# A minibinder's interface with a Kytococcus acetyltransferase

The target was a predicted acetyltransferase from Kytococcus, possibly a single domain of it.

Target sequence: MSEVTIRSNPETSRYEALLDGEVVGLADYRLAGQTMEITHTETDAGHQGQGIAGQVVRTALDDARSKGLSVIPTCPYVENWISEHPDYQDLLAEKR

Starting binder: MNYKKMEMNFEVEGGTISFNVAKMDDGTAYIWDILYDEDGYDPFDDNIYAPIEALRERATAFMKKFLSDEQLEKMLKKMDKFLN

Co-folded model of the target and the binder:
């Protein structure tokens, strides 16, 4: 049974979901000081509806917390995801 | 935010399905949906991301599992207005 694994790819500034060696999902980010801006998420069309985007987002946010970073969710999907997950809302950077 | 968002709702067997579209400044869009029924909340926890010109096809392929042909037409009409 194949499982999705999530890895950090700092050379391309993204988190990647892998299935059988292929990238099937991703989250792009930008780092600025102590802030991780998550700008974009994408799931491969052939793998939609399997929770891949949610897994990638969770991993990215867990990693940001472990590194002491605040998060700016400019990606609409990530903004919505955080709004539905109270345990991750403390990561939000103050927005002006 | 630097995007515009629209939500659509459709009555389906077992409840209501929400269909969300976020239009980005770079010619792309995000779609995600949430299914609500009397027994609970059933999100897919995933998204559709595509260029706006491909969005009609992608949304139709996914949503035809849930929507009637009439509802699909309403969805596409509303999406066209929002995206153009």
């Amino acid at each position: 049974m194949s499982e999705v694994t999530i890895r950090s790819n700092p050379e391309t500034s993204r988190y990647e979901a892998l299935l059988d060696g292929e990238v099937v999902g991703l989250a792009d980010y930008r780092l600025a000081g102590q802030t991780m801006e998550i700008t974009h998420t994408e799931t491969d069309a052939g793998h939609q509806g399997q929770g891949i985007a949610g897994q990638v987002v969770r991993t990215a946010l867990d990693d940001a917390r472990s590194k002491g970073l605040s998060v700016i969710p400019t990606c609409p999907y990530v903004e919505n995801w955080i709004s539905e997950h109270p345990d991750y809302q403390d990561l939000l950077a103050e927005k002006r | 935010m630097n995007y515009k968002k629209m939500e659509m709702n459709f009555e389906v067997e077992g409840g209501t399905i929400s269909f969300n579209v976020a239009k980005m400044d770079d010619g792309t869009a995000y779609i995600w949906d949430i299914l609500y029924d009397e027994d609970g909340y059933d999100p897919f926890d995933d998204n559709i991301y595509a260029p706006i010109e491909a969005l009609r096809e992608r949304a139709t392929a996914f949503m035809k599992k849930f929507l009637s042909d009439e509802q699909l037409e309403k969805m596409l009409k509303k999406m066209d207005k929002f995206l153009n």

All structures and outcomes here are computed: each effect is a change in a modelled interface score, untested by experiment.

## The fourth strand and its surroundings

The first step put phenylalanine in place of the binder's Tyr3 and glutamate in place of Asp46, and it scored below the starting design. Tyr3, in the N-terminal loop, had touched target Pro76 and hydrogen-bonded to Glu79. Asp46, in the fourth strand, had bonded to target Thr43 and the backbone of Gly49 and Ala53. The variant could not be placed reliably, and either the missing hydroxyl or the longer acid may have been responsible.

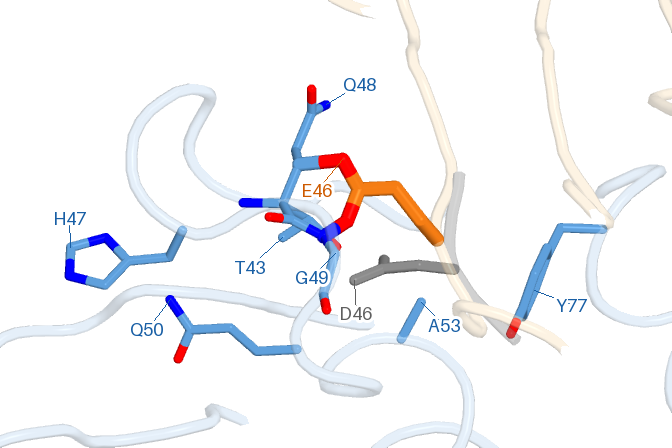
Glutamate in place of Asp46 near target Thr43, Gly49 and Ala53, with the old side chain gray, the new one orange and target residues blue. Throughout, dashed lines are the polar contacts of just the one model drawn; the text goes by what most predictions agree on, which may be fewer bonds.

Asparagine in place of Asp33, together with valine in place of Asn47, was far superior by the score and became the running best. Position 33, in the third strand, made no lasting contact in either form. Asn47 had hydrogen-bonded to target Thr41 and Gln48, whereas Val47 lay against Thr41, Glu42 and Tyr77 and paired its backbone with Thr43. Valine favors extended backbones, which plausibly suited this target strand, although its effect was not isolated. Elsewhere, binder Lys5 and Tyr36 gained bonds to target Asn80 and Glu84, while Asp45 lost some of its own.

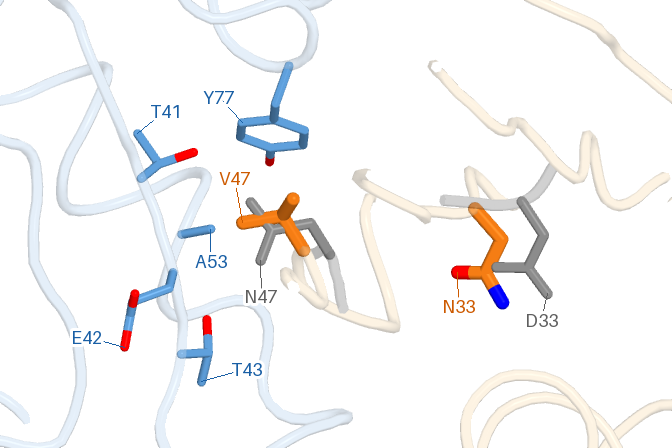
Valine in place of Asn47 and asparagine in place of Asp33, with target Thr41, Glu42, Thr43 and Tyr77.

Phenylalanine in place of Met24 and asparagine in place of Ile48 scored far below the running best. Met24, in the second strand, had rested on target Pro76, and Ile48 had only grazed target Gln48. No dependable binding arrangement emerged, leaving the cause unresolved.

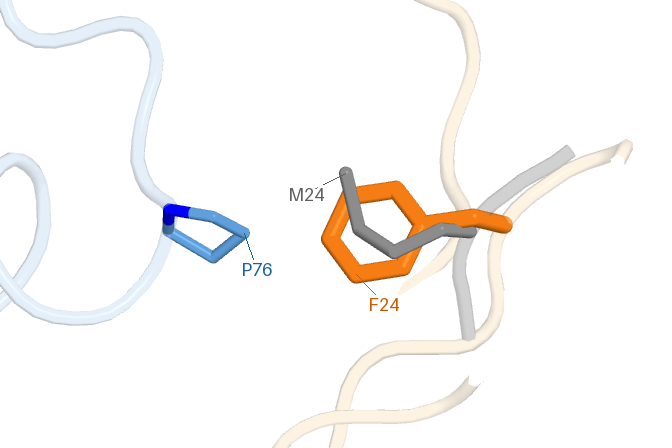
Phenylalanine in place of Met24 beside target Pro76, with the variant overlaid on the earlier design's pose.

With methionine in place of Tyr3 and valine in place of Asp46, the design underperformed in silico. Met3 still reached target Pro76 but lacked the bond to Glu79. Val46 leaned on target Gln48, where the aspartate had loosely skirted the whole stretch from His47 to Ala53. Both replacements removed polar groups, and either loss could have mattered.

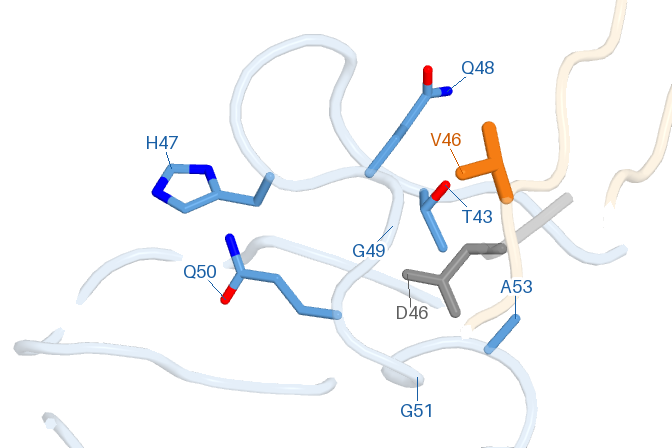
Valine in place of Asp46 with target Thr43, Gln48, Gly49 and Ala53.

## The third and fourth strands and the N-terminus

Glutamate in place of Tyr30 was predicted to be strongly deleterious. This third-strand tyrosine had covered target His40, Cys75 and Pro76 and hydrogen-bonded to His40. The model found no convincing position for the variant, probably because a charged, flexible side chain was a poor substitute for a ring on this partly nonpolar patch.

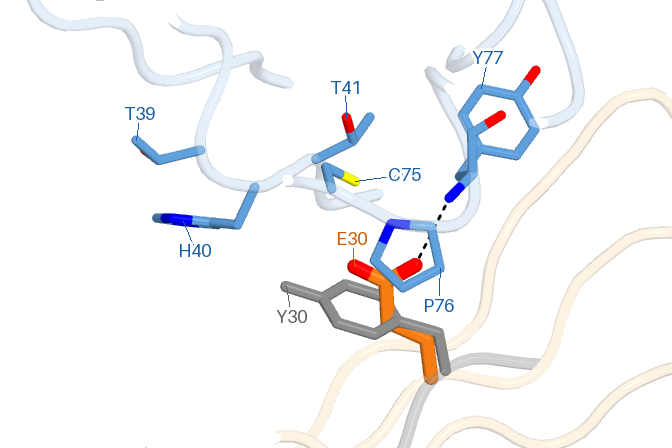
Glutamate in place of Tyr30 with target His40, Cys75 and Pro76.

The next step, glutamate in place of Ile48 and glycine in place of Arg58, was far inferior by the score. Their faint contacts with target Gln48 and Ala45, respectively, disappeared, as did that of binder Phe62 with Gln48. These small losses hardly explained the result; glycine may also have loosened the binder's first helix.

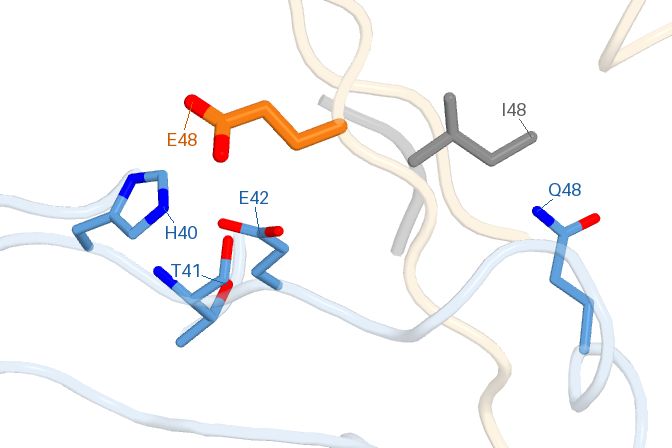
Glutamate in place of Ile48 near target Glu42 and Gln48.

Phenylalanine in place of Trp32 and alanine in place of Val47 underperformed by a wide margin. In the third strand, Phe32 retained tryptophan's contacts with target Pro76, Tyr77 and Asn80. Ala47, however, lost both the packing against Thr41 and Glu42 and the backbone pairing with Thr43. This suggested that alanine was too small, although both side chains had shrunk.

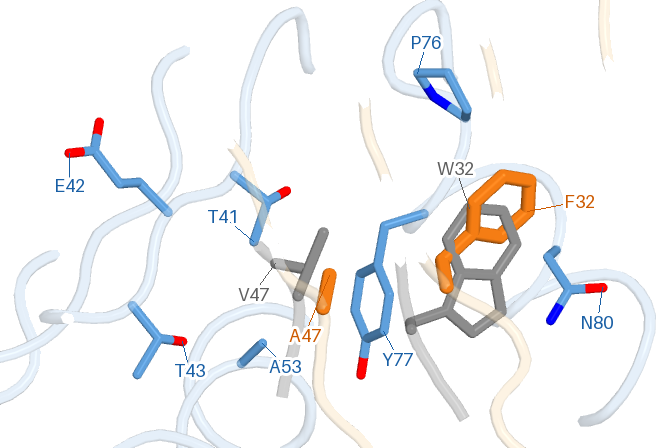
Alanine in place of Val47 and phenylalanine in place of Trp32, with target Thr41, Thr43, Pro76, Tyr77 and Asn80.

Glutamine in place of Met1 outperformed the running best in silico and was carried forward. Neither residue held a stable contact from the tip of the N-terminal loop. Binder Val47 gained a further bond from its backbone to target Thr43, but the contacts offered no direct explanation for the benefit.

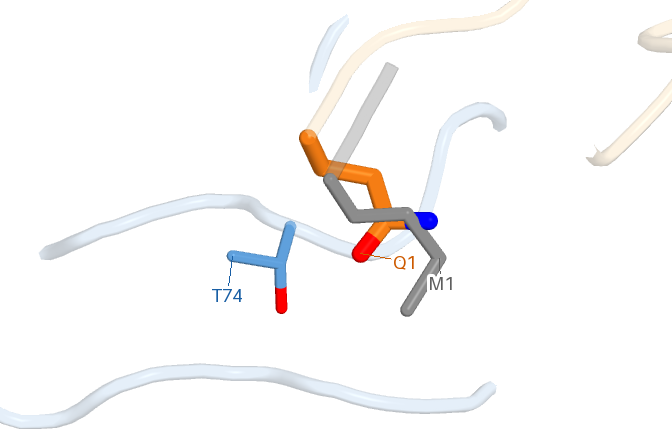
Glutamine in place of Met1 near target Thr74.

Valine in place of Phe44, combined with tryptophan in place of Val47, was predicted to be very harmful. Loop residue 44 lost a marginal contact with target Gly51. Trp47 touched Thr41, Glu42, Ala53 and Tyr77 and bonded to Thr41, but it no longer paired with Thr43. The bulky ring may have pushed the strands out of alignment.

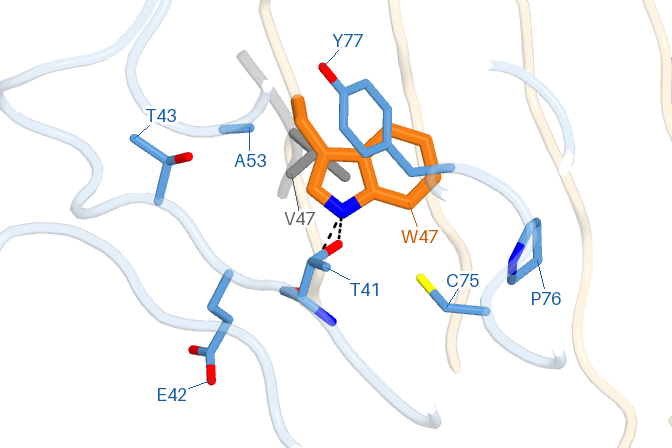
Tryptophan in place of Val47 with target Thr41, Glu42, Thr43, Ala53 and Tyr77.

Threonine in place of Trp32 scored below the running best. The smaller residue kept contact with target Tyr77 but no longer reached Pro76 or Asn80, and binder Val47 lost its pairing with Thr43. A broad ring against this target helix apparently helped to seat the neighboring strand as well.

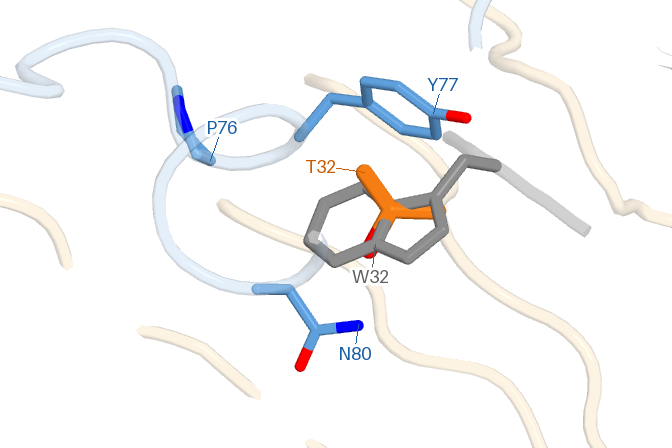
Threonine in place of Trp32 with target Pro76, Tyr77 and Asn80.

Phenylalanine in place of Tyr30 was inferior by the score. The ring still covered target His40, Cys75 and Pro76, but the hydrogen bond to His40 was gone. Alongside the larger penalty for glutamate, this suggested that both the ring and its hydroxyl contributed.

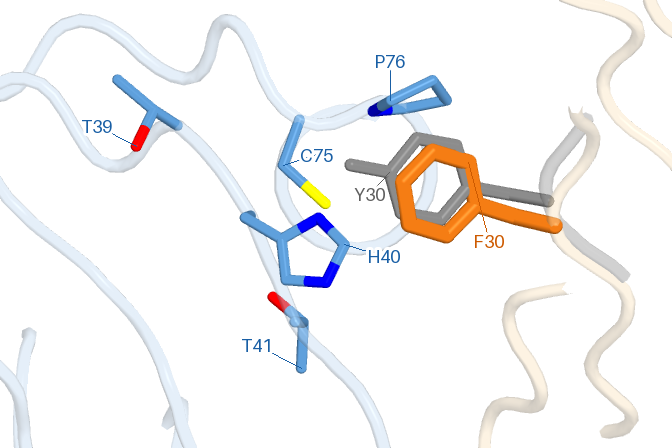
Phenylalanine in place of Tyr30 with target His40, Cys75 and Pro76.

## Around the target's glycine-rich loop

A variant with phenylalanine in place of Gln1 and tyrosine in place of Asp46 underperformed in silico. Phe1 made new contacts with target Ile72, Pro73, Thr74 and Glu79. Tyr46 lay against Thr43 and Gln48 but lacked the aspartate's bond to the Gly49 backbone. The added packing did not yield a better design.

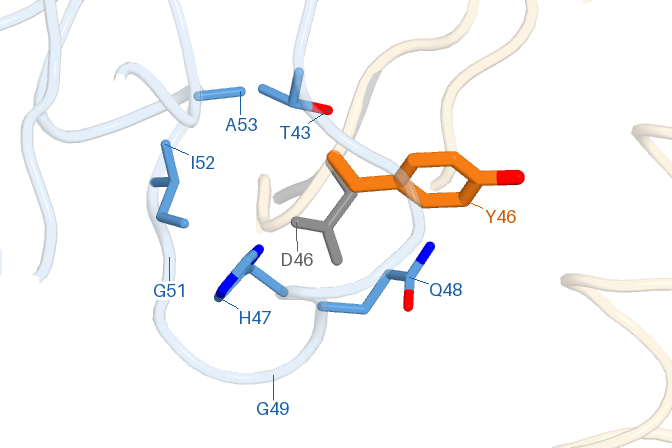
Tyrosine in place of Asp46 with target Thr43, Gln48 and Gly49.

On its own, serine in place of Asp46 was predicted to be harmful. Serine kept the contact with target Gln48 but lost the bond to Gly49, and new contacts from binder Asp45 to the same region did not compensate. Backbone NH groups in glycine-rich loops often cradle anions, so a short carboxylate probably fitted best, consistent with the earlier glutamate, valine and tyrosine variants.

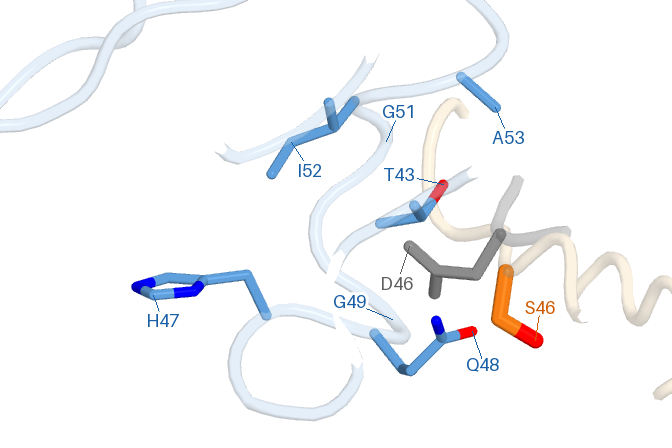
Serine in place of Asp46 with target Gln48, Gly49, Gly51 and Ala53.

Asparagine in place of Phe62 was predicted to be neutral and was not retained. This residue of the binder's first helix gave up its contact with target Gln48, which therefore seemed dispensable.

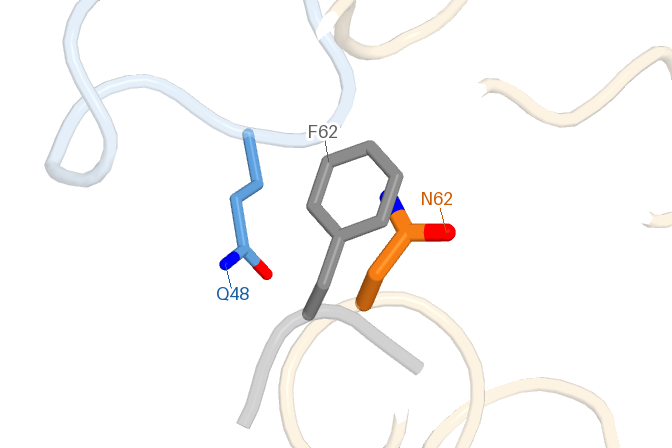
Asparagine in place of Phe62 near target Gln48.

Tyrosine in place of Phe44 and isoleucine in place of Val47 scored below the running best. Tyr44 made no persistent contact. Ile47 preserved the packing against target Thr41, Glu42 and Tyr77, but its backbone bonded to Gln48 instead of Thr43. As with alanine and tryptophan, a change in size accompanied the loss of strand pairing, although each of those variants also carried a second replacement.

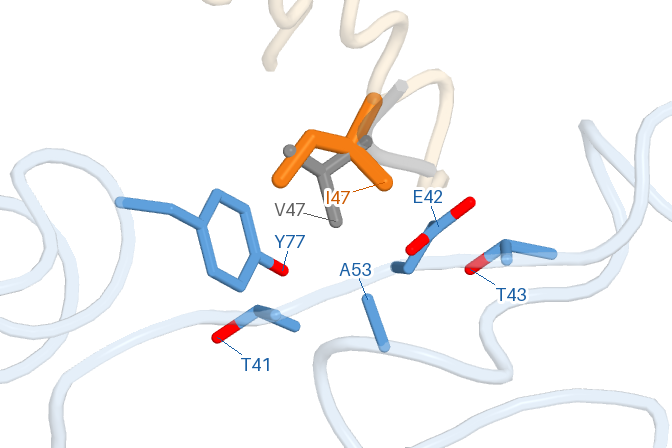
Isoleucine in place of Val47 with target Thr41, Glu42, Thr43 and Tyr77.

## Along the target helix from Pro76 to Glu84

Leucine in place of Tyr36 was predicted to be beneficial and became the running best. This loop position traded a hydrogen bond to target Glu84 for a glancing contact. Meanwhile, binder Ile34 settled against target Asn80 and Trp81, and binder Tyr41 bonded to the Gln50 backbone. The smaller side chain may have let the binder approach the helix more closely.

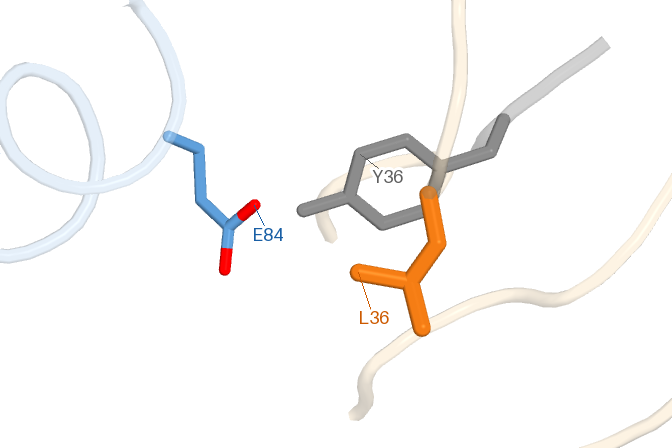
Leucine in place of Tyr36 beside target Glu84, with the old binder overlaid on the new pose.

Asparagine in place of Asp45 was far inferior by the score. From the loop preceding the fourth strand, Asp45 had hydrogen-bonded to target Tyr77 and Trp81 and paired its backbone with Ala53 and Gly54. Asn45 kept only the Tyr77 bond, while binder Ile34 lost its packing against Asn80 and Trp81. A carboxylate accepts hydrogen bonds through both oxygens, which the similarly sized amide presumably could not match.

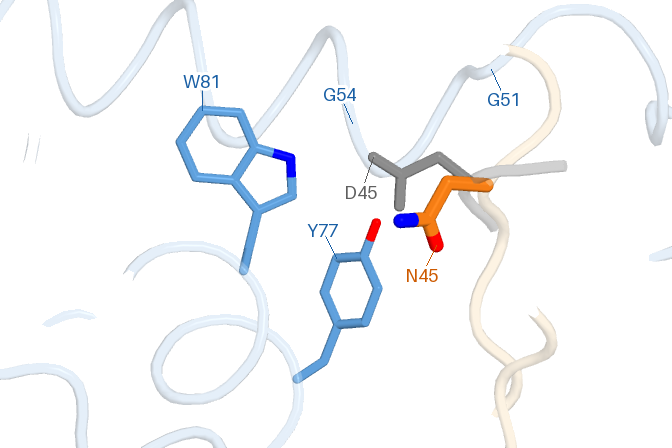
Asparagine in place of Asp45 with target Gly54, Tyr77 and Trp81.

Asparagine in place of Asp45, now with aspartate in place of Ala61, underperformed the running best, though less severely. Asn45 bonded to and touched target Tyr77, but the links to Trp81, Ala53 and Gly54 were again absent. Position 61, in the first helix, stayed clear of the target, so the contacts did not account for the milder penalty.

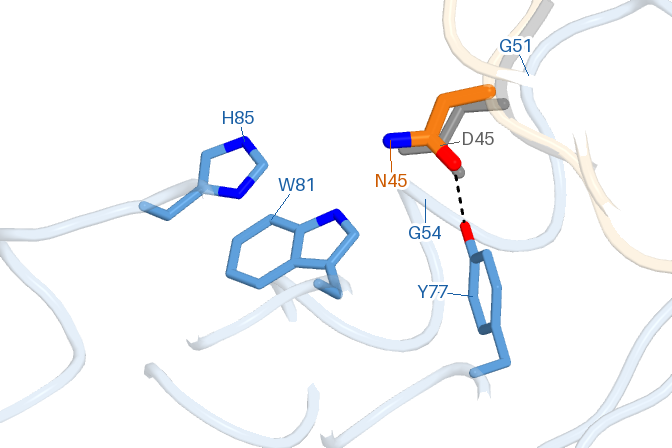
Asparagine in place of Asp45 with target Gly54, Tyr77, Trp81 and His85.

Tyrosine in place of Trp32 was predicted to be deleterious. It still touched target Pro76, Tyr77 and Asn80 but lost tryptophan's hydrogen bond to Asn80, which binder Asn33 took up. Binder Ile34 left the helix, and binder Asp42 approached the like-charged target Glu84. The indole's size and NH group probably both helped to position the binder.

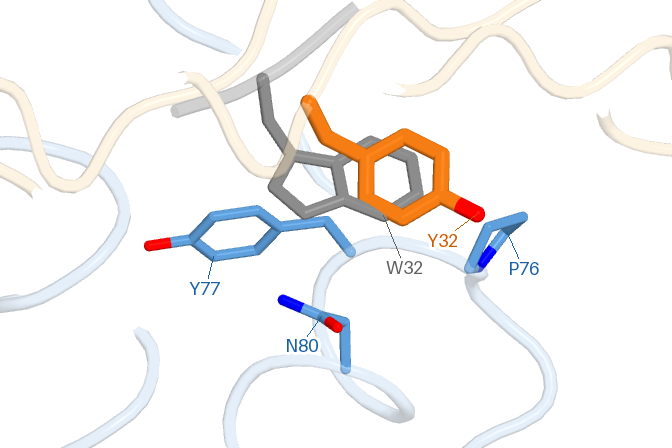
Tyrosine in place of Trp32 with target Pro76, Tyr77 and Asn80.

## What the predictions favor

The best design overall carried glutamine in place of Met1, asparagine in place of Asp33, leucine in place of Tyr36 and valine in place of Asn47. It scored far above the start, with a confidently modelled interface.

Final binder: QNYKKMEMNFEVEGGTISFNVAKMDDGTAYIWNILLDEDGYDPFDDVIYAPIEALRERATAFMKKFLSDEQLEKMLKKMDKFLN

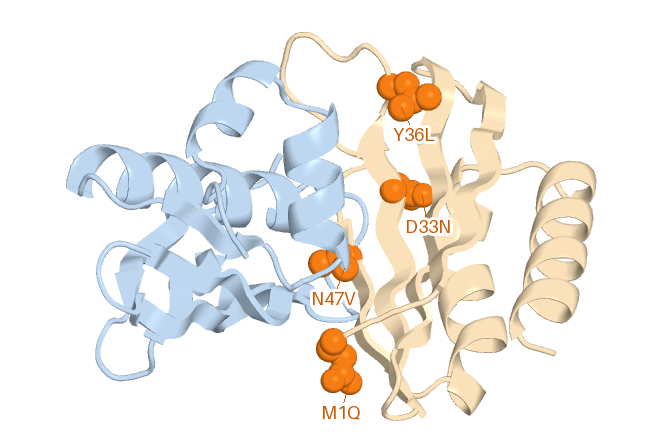
The final complex, with the target pale blue, the binder pale orange and the side chains that differ from the start as orange spheres.

The predictions favored two short acids side by side on the binder: Asp45 bonding to target Tyr77 and Trp81, and Asp46 facing Thr43 and the backbone from Gly49 to Ala53. Next to them, designs with a compact, branched Val47 fared best, pairing with the target strand at Thr43.

Around target Pro76, the preference was for aromatic residues that also form hydrogen bonds: Tyr30 to His40, Trp32 to Asn80 and, less certainly, Tyr3 to Glu79. Leucine outscored tyrosine at position 36, apparently letting Ile34 lie against the target helix, whereas Phe62 could be replaced without predicted cost.

The predictions argued against neutralizing either acid, shrinking Trp32, or removing the ring or hydroxyl of Tyr30. On the weaker evidence of paired replacements, they also disfavored resizing Val47 or making Ile48 polar.